Target, a histidine kinase from Bacillaceae: MEQRLEELREQLAPLCRSKAEEMALWGYDQVDPDLIWKVAAEDVRKKRTLKIHQVANAILSMKPNRLMDYLMKEMYRKK

Starting nanobody: QVQLVESGGGLVQAGASLRLSCAASGSISSNSILAMGWYRQAPGKQRELVAAIFSIDGSTNYADSVKGRFTISRDRAKNMVYLQMNSLKPEDTAVYYCNFFYLFRGELENSWGQGTQVTVSS

Predicted complex (target, then binder):
């Protein structure tokens, strides 16, 4: 699972950069492509089978509120 | 490595106000900071998230127990985060900690400060 995700990270890095630019056009210019990758990877880890189009779809459909939910979850995990 | 220093705590009467500050030192770009939060820990209790501010859109989130009384804010240029605490109650007595969430080498990392004591007497 994790080795496959790392391979896909390199292949999909341009897509993560494109998504960050898209969010900047929506007024969210503080979005780092690495954050987009981490959130997309978390969303697809719930699936048992990973194909590149599944990860690409997670990136393409990602909205700013999903990034905010991810960060809030991480912040609540700190105790 | 990022080091955080909280300040502004003290002993005050119920109903008073305090303003906490948190300064980041070390090699951190303000562009890499994703979120900042204030946490607190009362004696014998677990640390809890009190307030958060997010770099992506500047939005904020608060624990129900402090909504309407506490305000988180930031100074992006100085890598500072603040907590304005109004209408303080004895229940707010705790050590207050700031935490910065940031990307380092593509990984989500965080750093804690040493804490500042807030004591509210009735």

The site was a largely helical surface of the target. Its hydrophobic middle included Leu35, Leu67, Met68, Leu71, Met72 and Met75, bordered by a loop around Tyr28 to Asp32 and by charged residues such as Arg9, Asp34, Lys38, Glu74 and Lys78. The nanobody met it with all three CDR loops and part of its framework. Residues are numbered sequentially along each chain, without an antibody numbering scheme.

The structures and all effects on binding come from computational prediction, so they are presumably sensible guesses, but none was measured. Each trial was built on and compared with the reference, the top-ranked design up to that point, initially the starting nanobody.

The first trial put phenylalanine in place of Leu34, a CDR1 residue lying against the target's Leu35 and Leu71. The variant ranked far worse, and its position on the target could not be modelled reliably. A rigid ring may have been too large for the space beside those leucines.

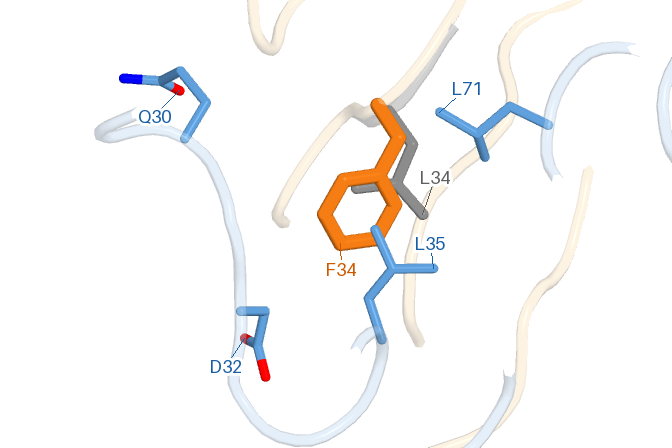
Phenylalanine in place of Leu34 near the target's Leu35 and Leu71, with the old side chain gray, the new one orange and target residues blue. Here and below, any dashes link polar atoms that lie close in one sampled model; only those that persist from model to model count as bonds in the text.

Trial 2 placed prolines in CDR3, in place of Leu103, which touched the target's Asp32, and of Gly106, whose backbone hydrogen-bonded to its Arg9. This was expected to be a weaker binder. Pro103 made a backbone hydrogen bond to Lys38, but the Arg9 bond disappeared, as did the salt bridge from the binder's Glu107 to Lys38. Proline restricts the backbone, so either mutation could have reshaped the loop.

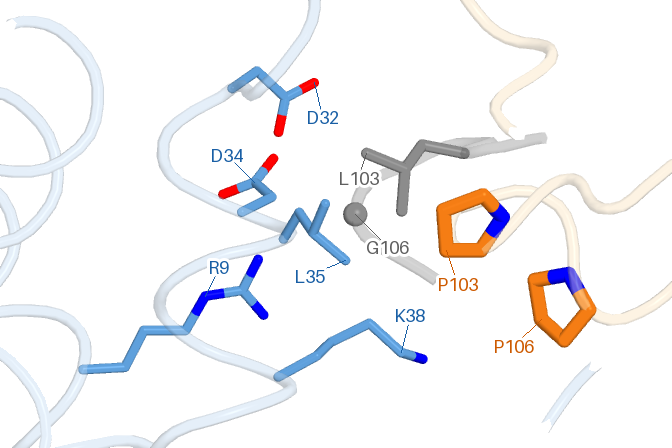
Prolines in place of Leu103 and Gly106, with the target's Arg9, Asp32 and Lys38.

Trial 3 combined proline in place of Asn61, a CDR2 residue touching the target's Met72, with tyrosine in place of Leu103, next to Asp32. The pair was predicted to be damaging. Pro61 still met Met72, and Tyr103 extended to Asp34 and Lys38. Backbone strain or an awkward ring might have outweighed the added contact, but the two could not be separated.

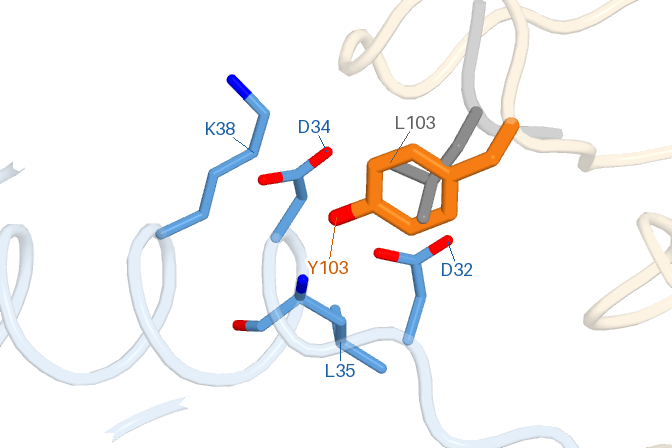
Tyrosine in place of Leu103, beside the target's Asp32, Asp34 and Lys38.

In CDR2, Ile56 nestled among the target's Tyr28, Val31, Leu67 and Met68. With tyrosine in place of Ile56, trial 4 ranked worse. The ring exchanged Leu67 for Leu71 and hydrogen-bonded to the backbone of Met68, contacts that offered no obvious reason for the drop.

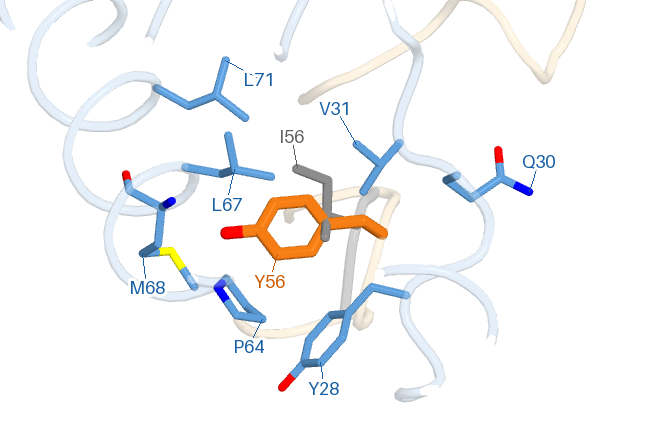
Tyrosine in place of Ile56, among the target's Tyr28, Val31, Leu67, Met68 and Leu71.

Trial 5 tried leucine in place of Ala52, a CDR2 residue resting on the target's Met75. A weaker binder was predicted. Leu52 still touched Met75 and new polar contacts formed elsewhere, but the framework's Tyr39 lost its hold on the Met75 backbone and Lys78, and Arg47 left Lys79. The larger side chain probably pushed the framework away from the target.

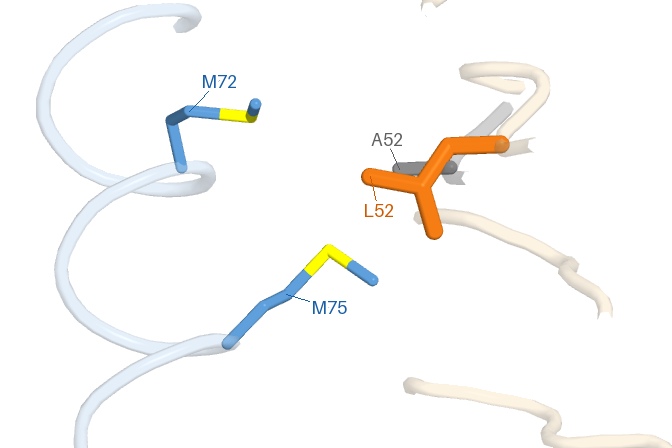
Leucine in place of Ala52, next to the target's Met72 and Met75.

Trial 6 introduced leucine in place of Met36, which only grazed the target's Met75 from CDR1, and tryptophan in place of Phe101, which lay against Glu74, Met75 and Lys78 from CDR3. The design ranked worse. Both positions kept the same partners, so the contacts explained neither the result nor which mutation caused it.

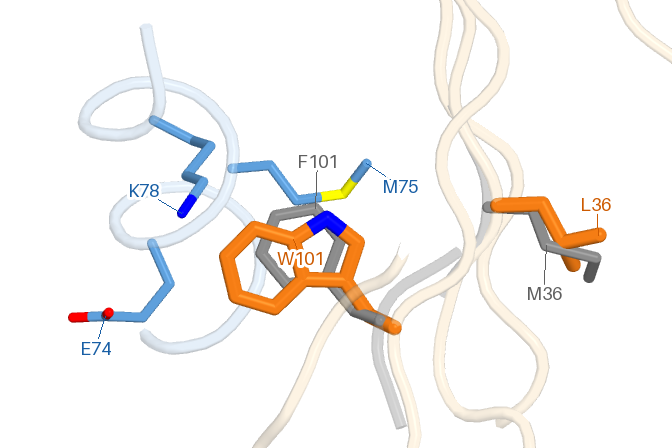
Tryptophan in place of Phe101 and leucine in place of Met36, near the target's Glu74, Met75 and Lys78.

Trial 7 used lysine in place of Ile56, in the pocket lined by the target's Tyr28, Val31, Leu67 and Met68. It was predicted to be severely damaging, and no dependable binding arrangement emerged. Burying a charge among mostly nonpolar side chains is costly, which was the likely cause.

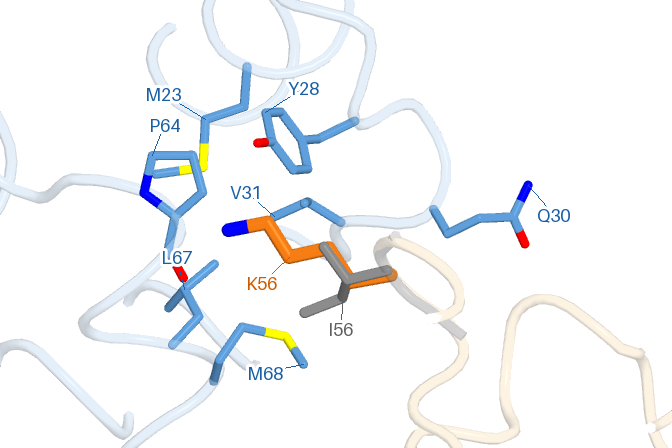
Lysine in place of Ile56, overlaid on the reference's pose near the target's Tyr28, Val31, Leu67 and Met68.

Trial 8 paired tyrosine in place of Ile56, in that same pocket, with methionine in place of Leu103, beside the target's Asp32. This was expected to be a stronger binder, and it became the reference. Tyr56 now touched Tyr28, Gln30, Val31, Leu35, Met68 and Leu71, while Met103 reached Asp32, Asp34 and Leu35. Since the tyrosine alone had ranked worse, the gain depended on the methionine, by itself or in partnership. The two may have closed around the target's Leu35 together.

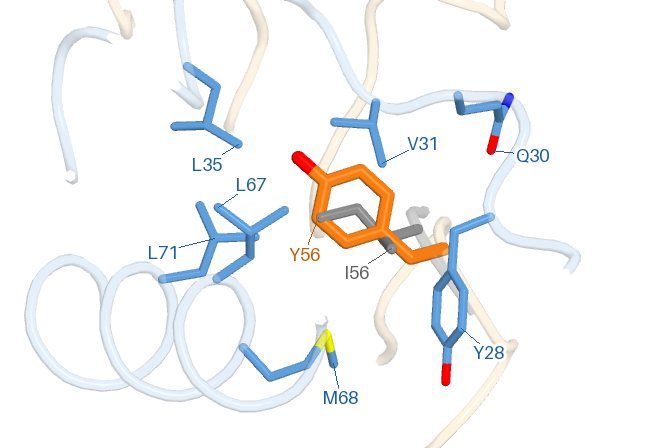
Tyrosine in place of Ile56, with the target's Tyr28, Gln30, Val31, Leu35, Met68 and Leu71.

Trial 9 put phenylalanine in place of the pocket-filling Tyr56 and methionine in place of Glu107, the CDR3 partner in a salt bridge with the target's Lys38. The pair was predicted to be tolerated, without gain, and was not kept. Phe56 retained the tyrosine's contacts and added Leu67, whereas Met107 had no lasting partner. Neither the hydroxyl nor the salt bridge seemed essential, although opposing effects could have cancelled.

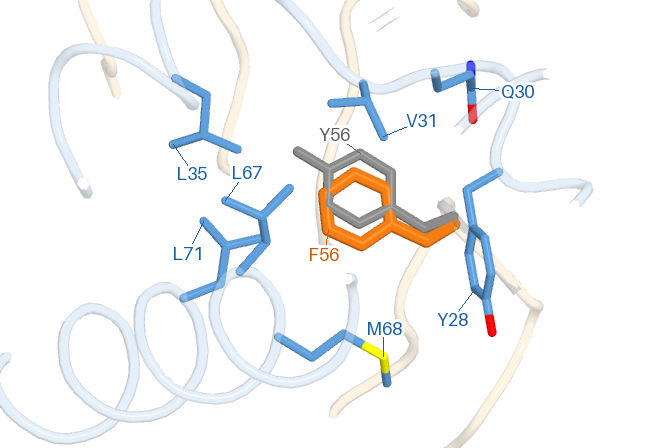
Phenylalanine in place of Tyr56, among the target's Tyr28, Val31, Leu35, Leu67, Met68 and Leu71.

Proline in place of Gly106, whose backbone bonded to the target's Arg9, was the only mutation in trial 10. It ranked worse. Pro106 merely brushed Arg9, Asp34 and Lys38, and a new salt bridge from the binder's Arg105 to Asp34 did not make up the difference. As in trial 2, the Arg9 bond was gone, suggesting that it relied on a backbone shape open to glycine.

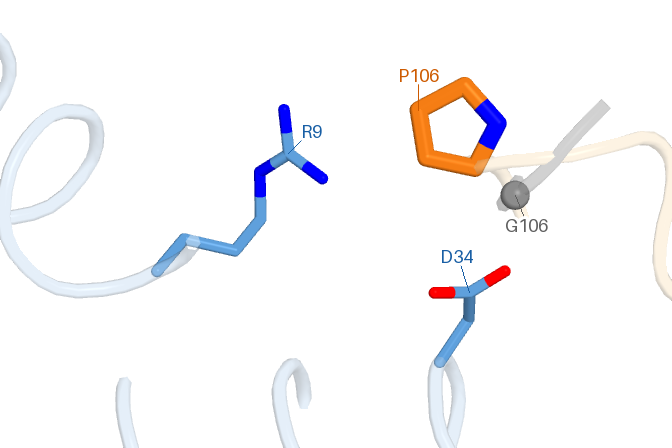
Proline in place of Gly106, near the target's Arg9 and Asp34.

Late in CDR3, Asn110 leaned on the target's Lys78. Tyrosine in place of Asn110, in trial 11, was expected to give a weaker binder. The ring touched only that same lysine, apparently adding bulk without finding new surface.

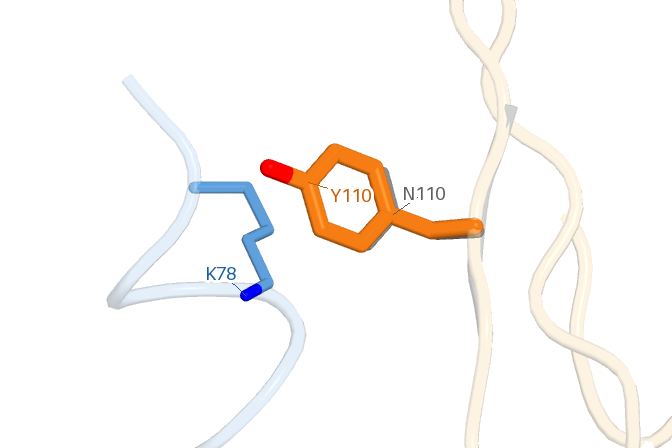
Tyrosine in place of Asn110, beside the target's Lys78.

Trial 12 placed tryptophan in place of Met103, which spanned the target's Asp32, Asp34 and Leu35. The ranking fell far below the reference. Trp103 kept those partners and added Lys38, but the binder's Leu34 lost Leu35 and Gly106 lost its bond to Arg9. The broad ring probably displaced neighbours that a flexible methionine could accommodate.

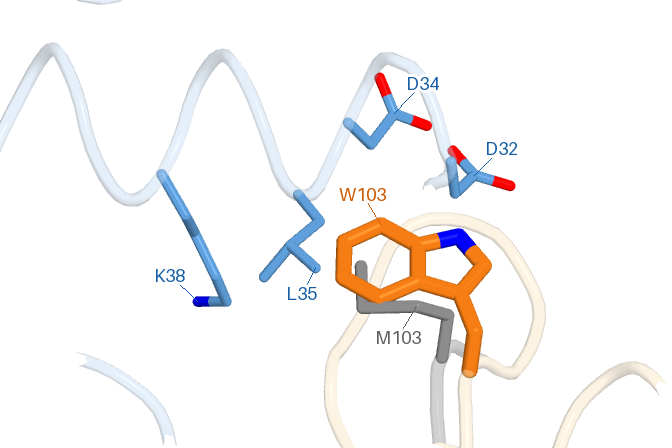
Tryptophan in place of Met103, with the target's Asp32, Asp34, Leu35 and Lys38.

Trial 13 joined glycine in place of Asp57, a CDR2 residue then only skimming the target's Tyr28 and Met68, to serine in place of Met103, over Asp32, Asp34 and Leu35. Together they were predicted to be damaging. Gly57 made only faint contact, and Ser103 hardly reached the aspartates and lost Leu35. The missing packing was a plausible cause, though glycine might also have loosened CDR2.

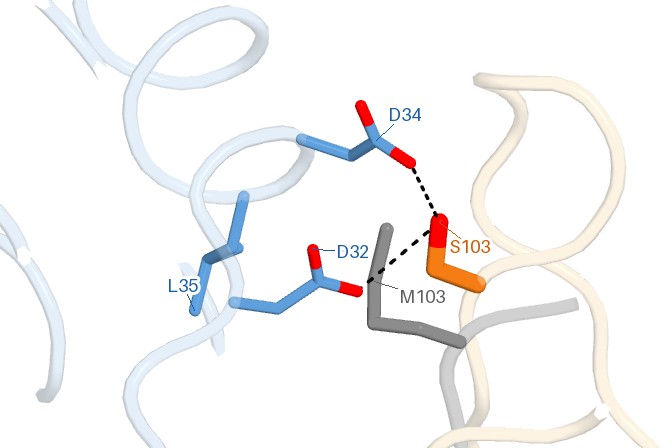
Serine in place of Met103, near the target's Asp32, Asp34 and Leu35.

In trial 14, isoleucine went in place of Ser59, a CDR2 residue with only slight contact to the target's Met68. The mutation was predicted to be advantageous and joined the reference. Ile59 itself made no persistent contact, but the binder's Tyr56 gained a hydrogen bond to the Asp32 backbone and Asp57 settled against Met68. The benefit was probably indirect, with the branched side chain helping to position the loop.

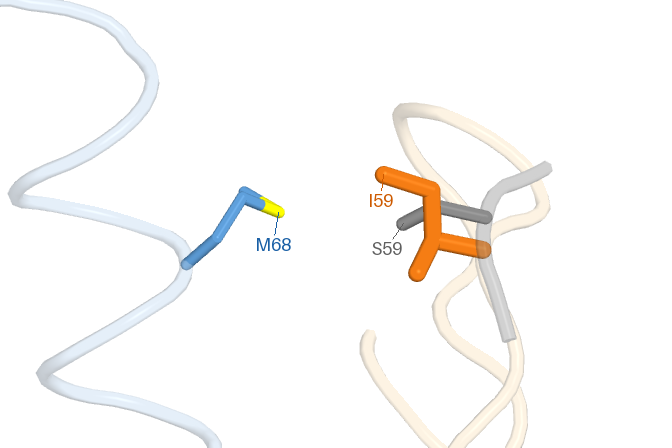
Isoleucine in place of Ser59, near the target's Met68.

Trial 15 tested phenylalanine in place of Asn110, the neighbour of the target's Lys78. It ranked about level with the reference and was not carried forward. Unlike tyrosine in trial 11, this ring reached Glu74 and Met75 as well. Other contacts shifted both ways, with the binder's Ala52 leaving Met75 and Phe101 trading Lys78 for Leu71, so gains and losses may have balanced.

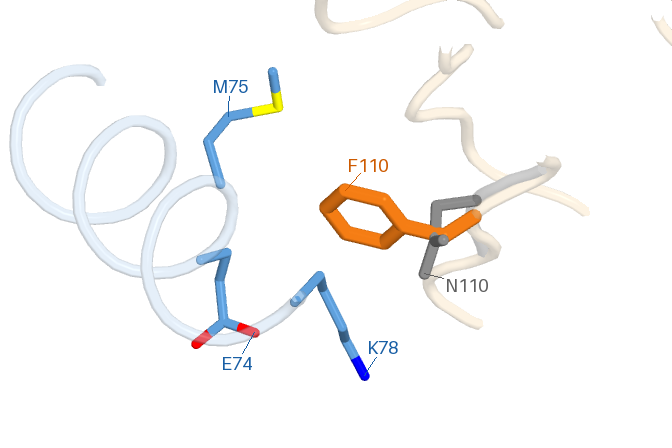
Phenylalanine in place of Asn110, with the target's Glu74, Met75 and Lys78.

Trial 16 combined arginine in place of Gly37, a CDR1 residue just within reach of the target's Met75, with leucine in place of Tyr56, which filled the pocket and bonded to the Asp32 backbone. This was expected to be a much weaker binder, and the complex could not be predicted with confidence. A long, charged side chain may not have fitted where glycine had been, but the loss of the ring could also have contributed.

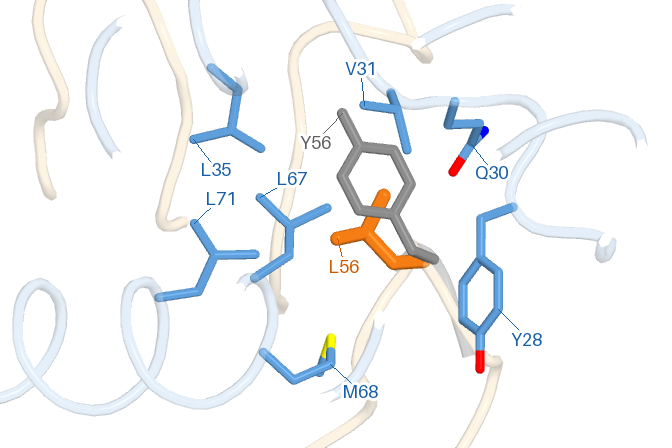
Leucine in place of Tyr56, with the target's Tyr28, Val31, Leu35 and Met68.

Trial 17 put valine in place of Leu34, which touched the target's Leu35 and Leu71. The variant ranked better and became the reference. Val34 kept only Leu71, while the binder's Tyr56 gained Leu71 and left Tyr28, and its Asn31 lost a hydrogen bond to Gln30. Together with the phenylalanine result, this suggested a crowded spot where a smaller residue left room for Tyr56.

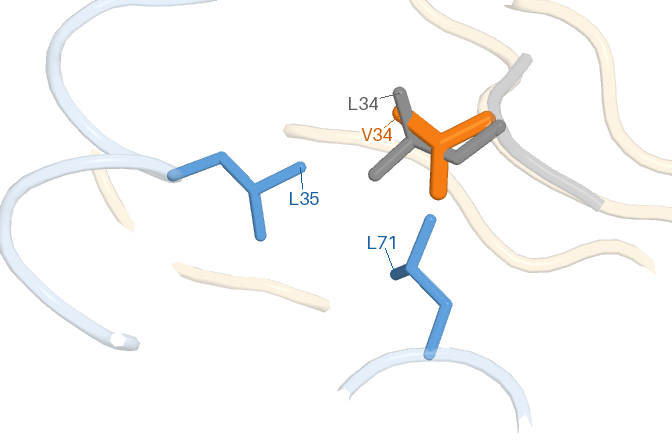
Valine in place of Leu34, beside the target's Leu35 and Leu71.

Trial 18 brought threonine in place of Asn31, in loose contact with the target's Gln30 from CDR1, and tyrosine in place of Asp57, which now hydrogen-bonded to Tyr28 and touched Met68. The pair was predicted to be damaging. Thr31 stayed clear of the target, and Tyr57 lay against Gly27 and Tyr28, bonding to the Gly27 backbone. The binder's Tyr56 lost its Asp32 bond, so CDR2 may have shifted, though neither mutation was tested alone.

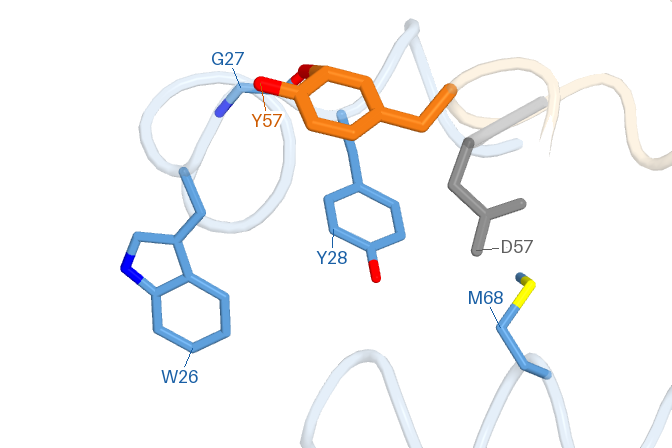
Tyrosine in place of Asp57, near the target's Gly27, Tyr28 and Met68.

The best design overall came from trial 17, carrying valine in place of Leu34, tyrosine in place of Ile56, isoleucine in place of Ser59 and methionine in place of Leu103. It ranked far better than the starting nanobody, with a confidently predicted interface.

Final nanobody: QVQLVESGGGLVQAGASLRLSCAASGSISSNSIVAMGWYRQAPGKQRELVAAIFSYDGITNYADSVKGRFTISRDRAKNMVYLQMNSLKPEDTAVYYCNFFYMFRGELENSWGQGTQVTVSS

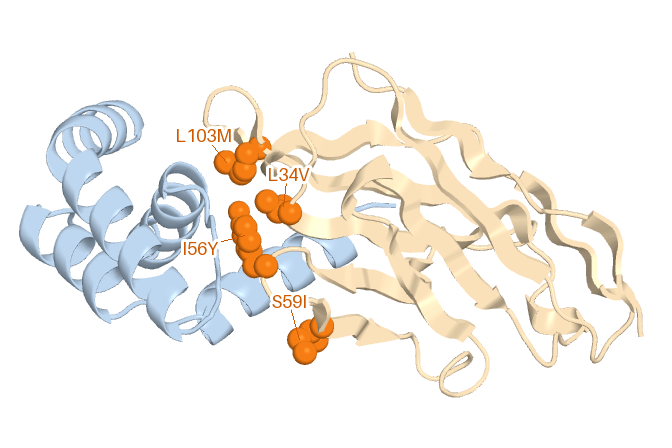
The final complex, with the target pale blue, the binder pale orange and the side chains that differ from the start as orange spheres.

For this target, the predictions favored closely fitted nonpolar side chains over the hydrophobic middle. The binder's Phe54, never varied, covered Met68, Leu71, Met72 and Met75, while Ala35, Leu49, Ala52 and Phe101 surrounded Met75. An aromatic residue at binder position 56 suited the pocket around Val31, Leu35 and Leu71 when accompanied by flexible methionine at 103. Small side chains were favored at binder positions 34 and 52, and isoleucine at 59 seemed to support CDR2 indirectly.

At the rim, the best model kept the binder's Gly106 and Glu107 facing Arg9 and Lys38, Asp57 bonded to Tyr28, and framework Tyr39 bonded to the Met75 backbone, although the glutamate appeared replaceable. The predictions argued against a positive charge at binder position 56, proline at 106, and extra bulk at 34, 52 or 103, and rings at 110 brought no gain. Reaching more target residues was rarely enough when it disturbed the contacts already in place.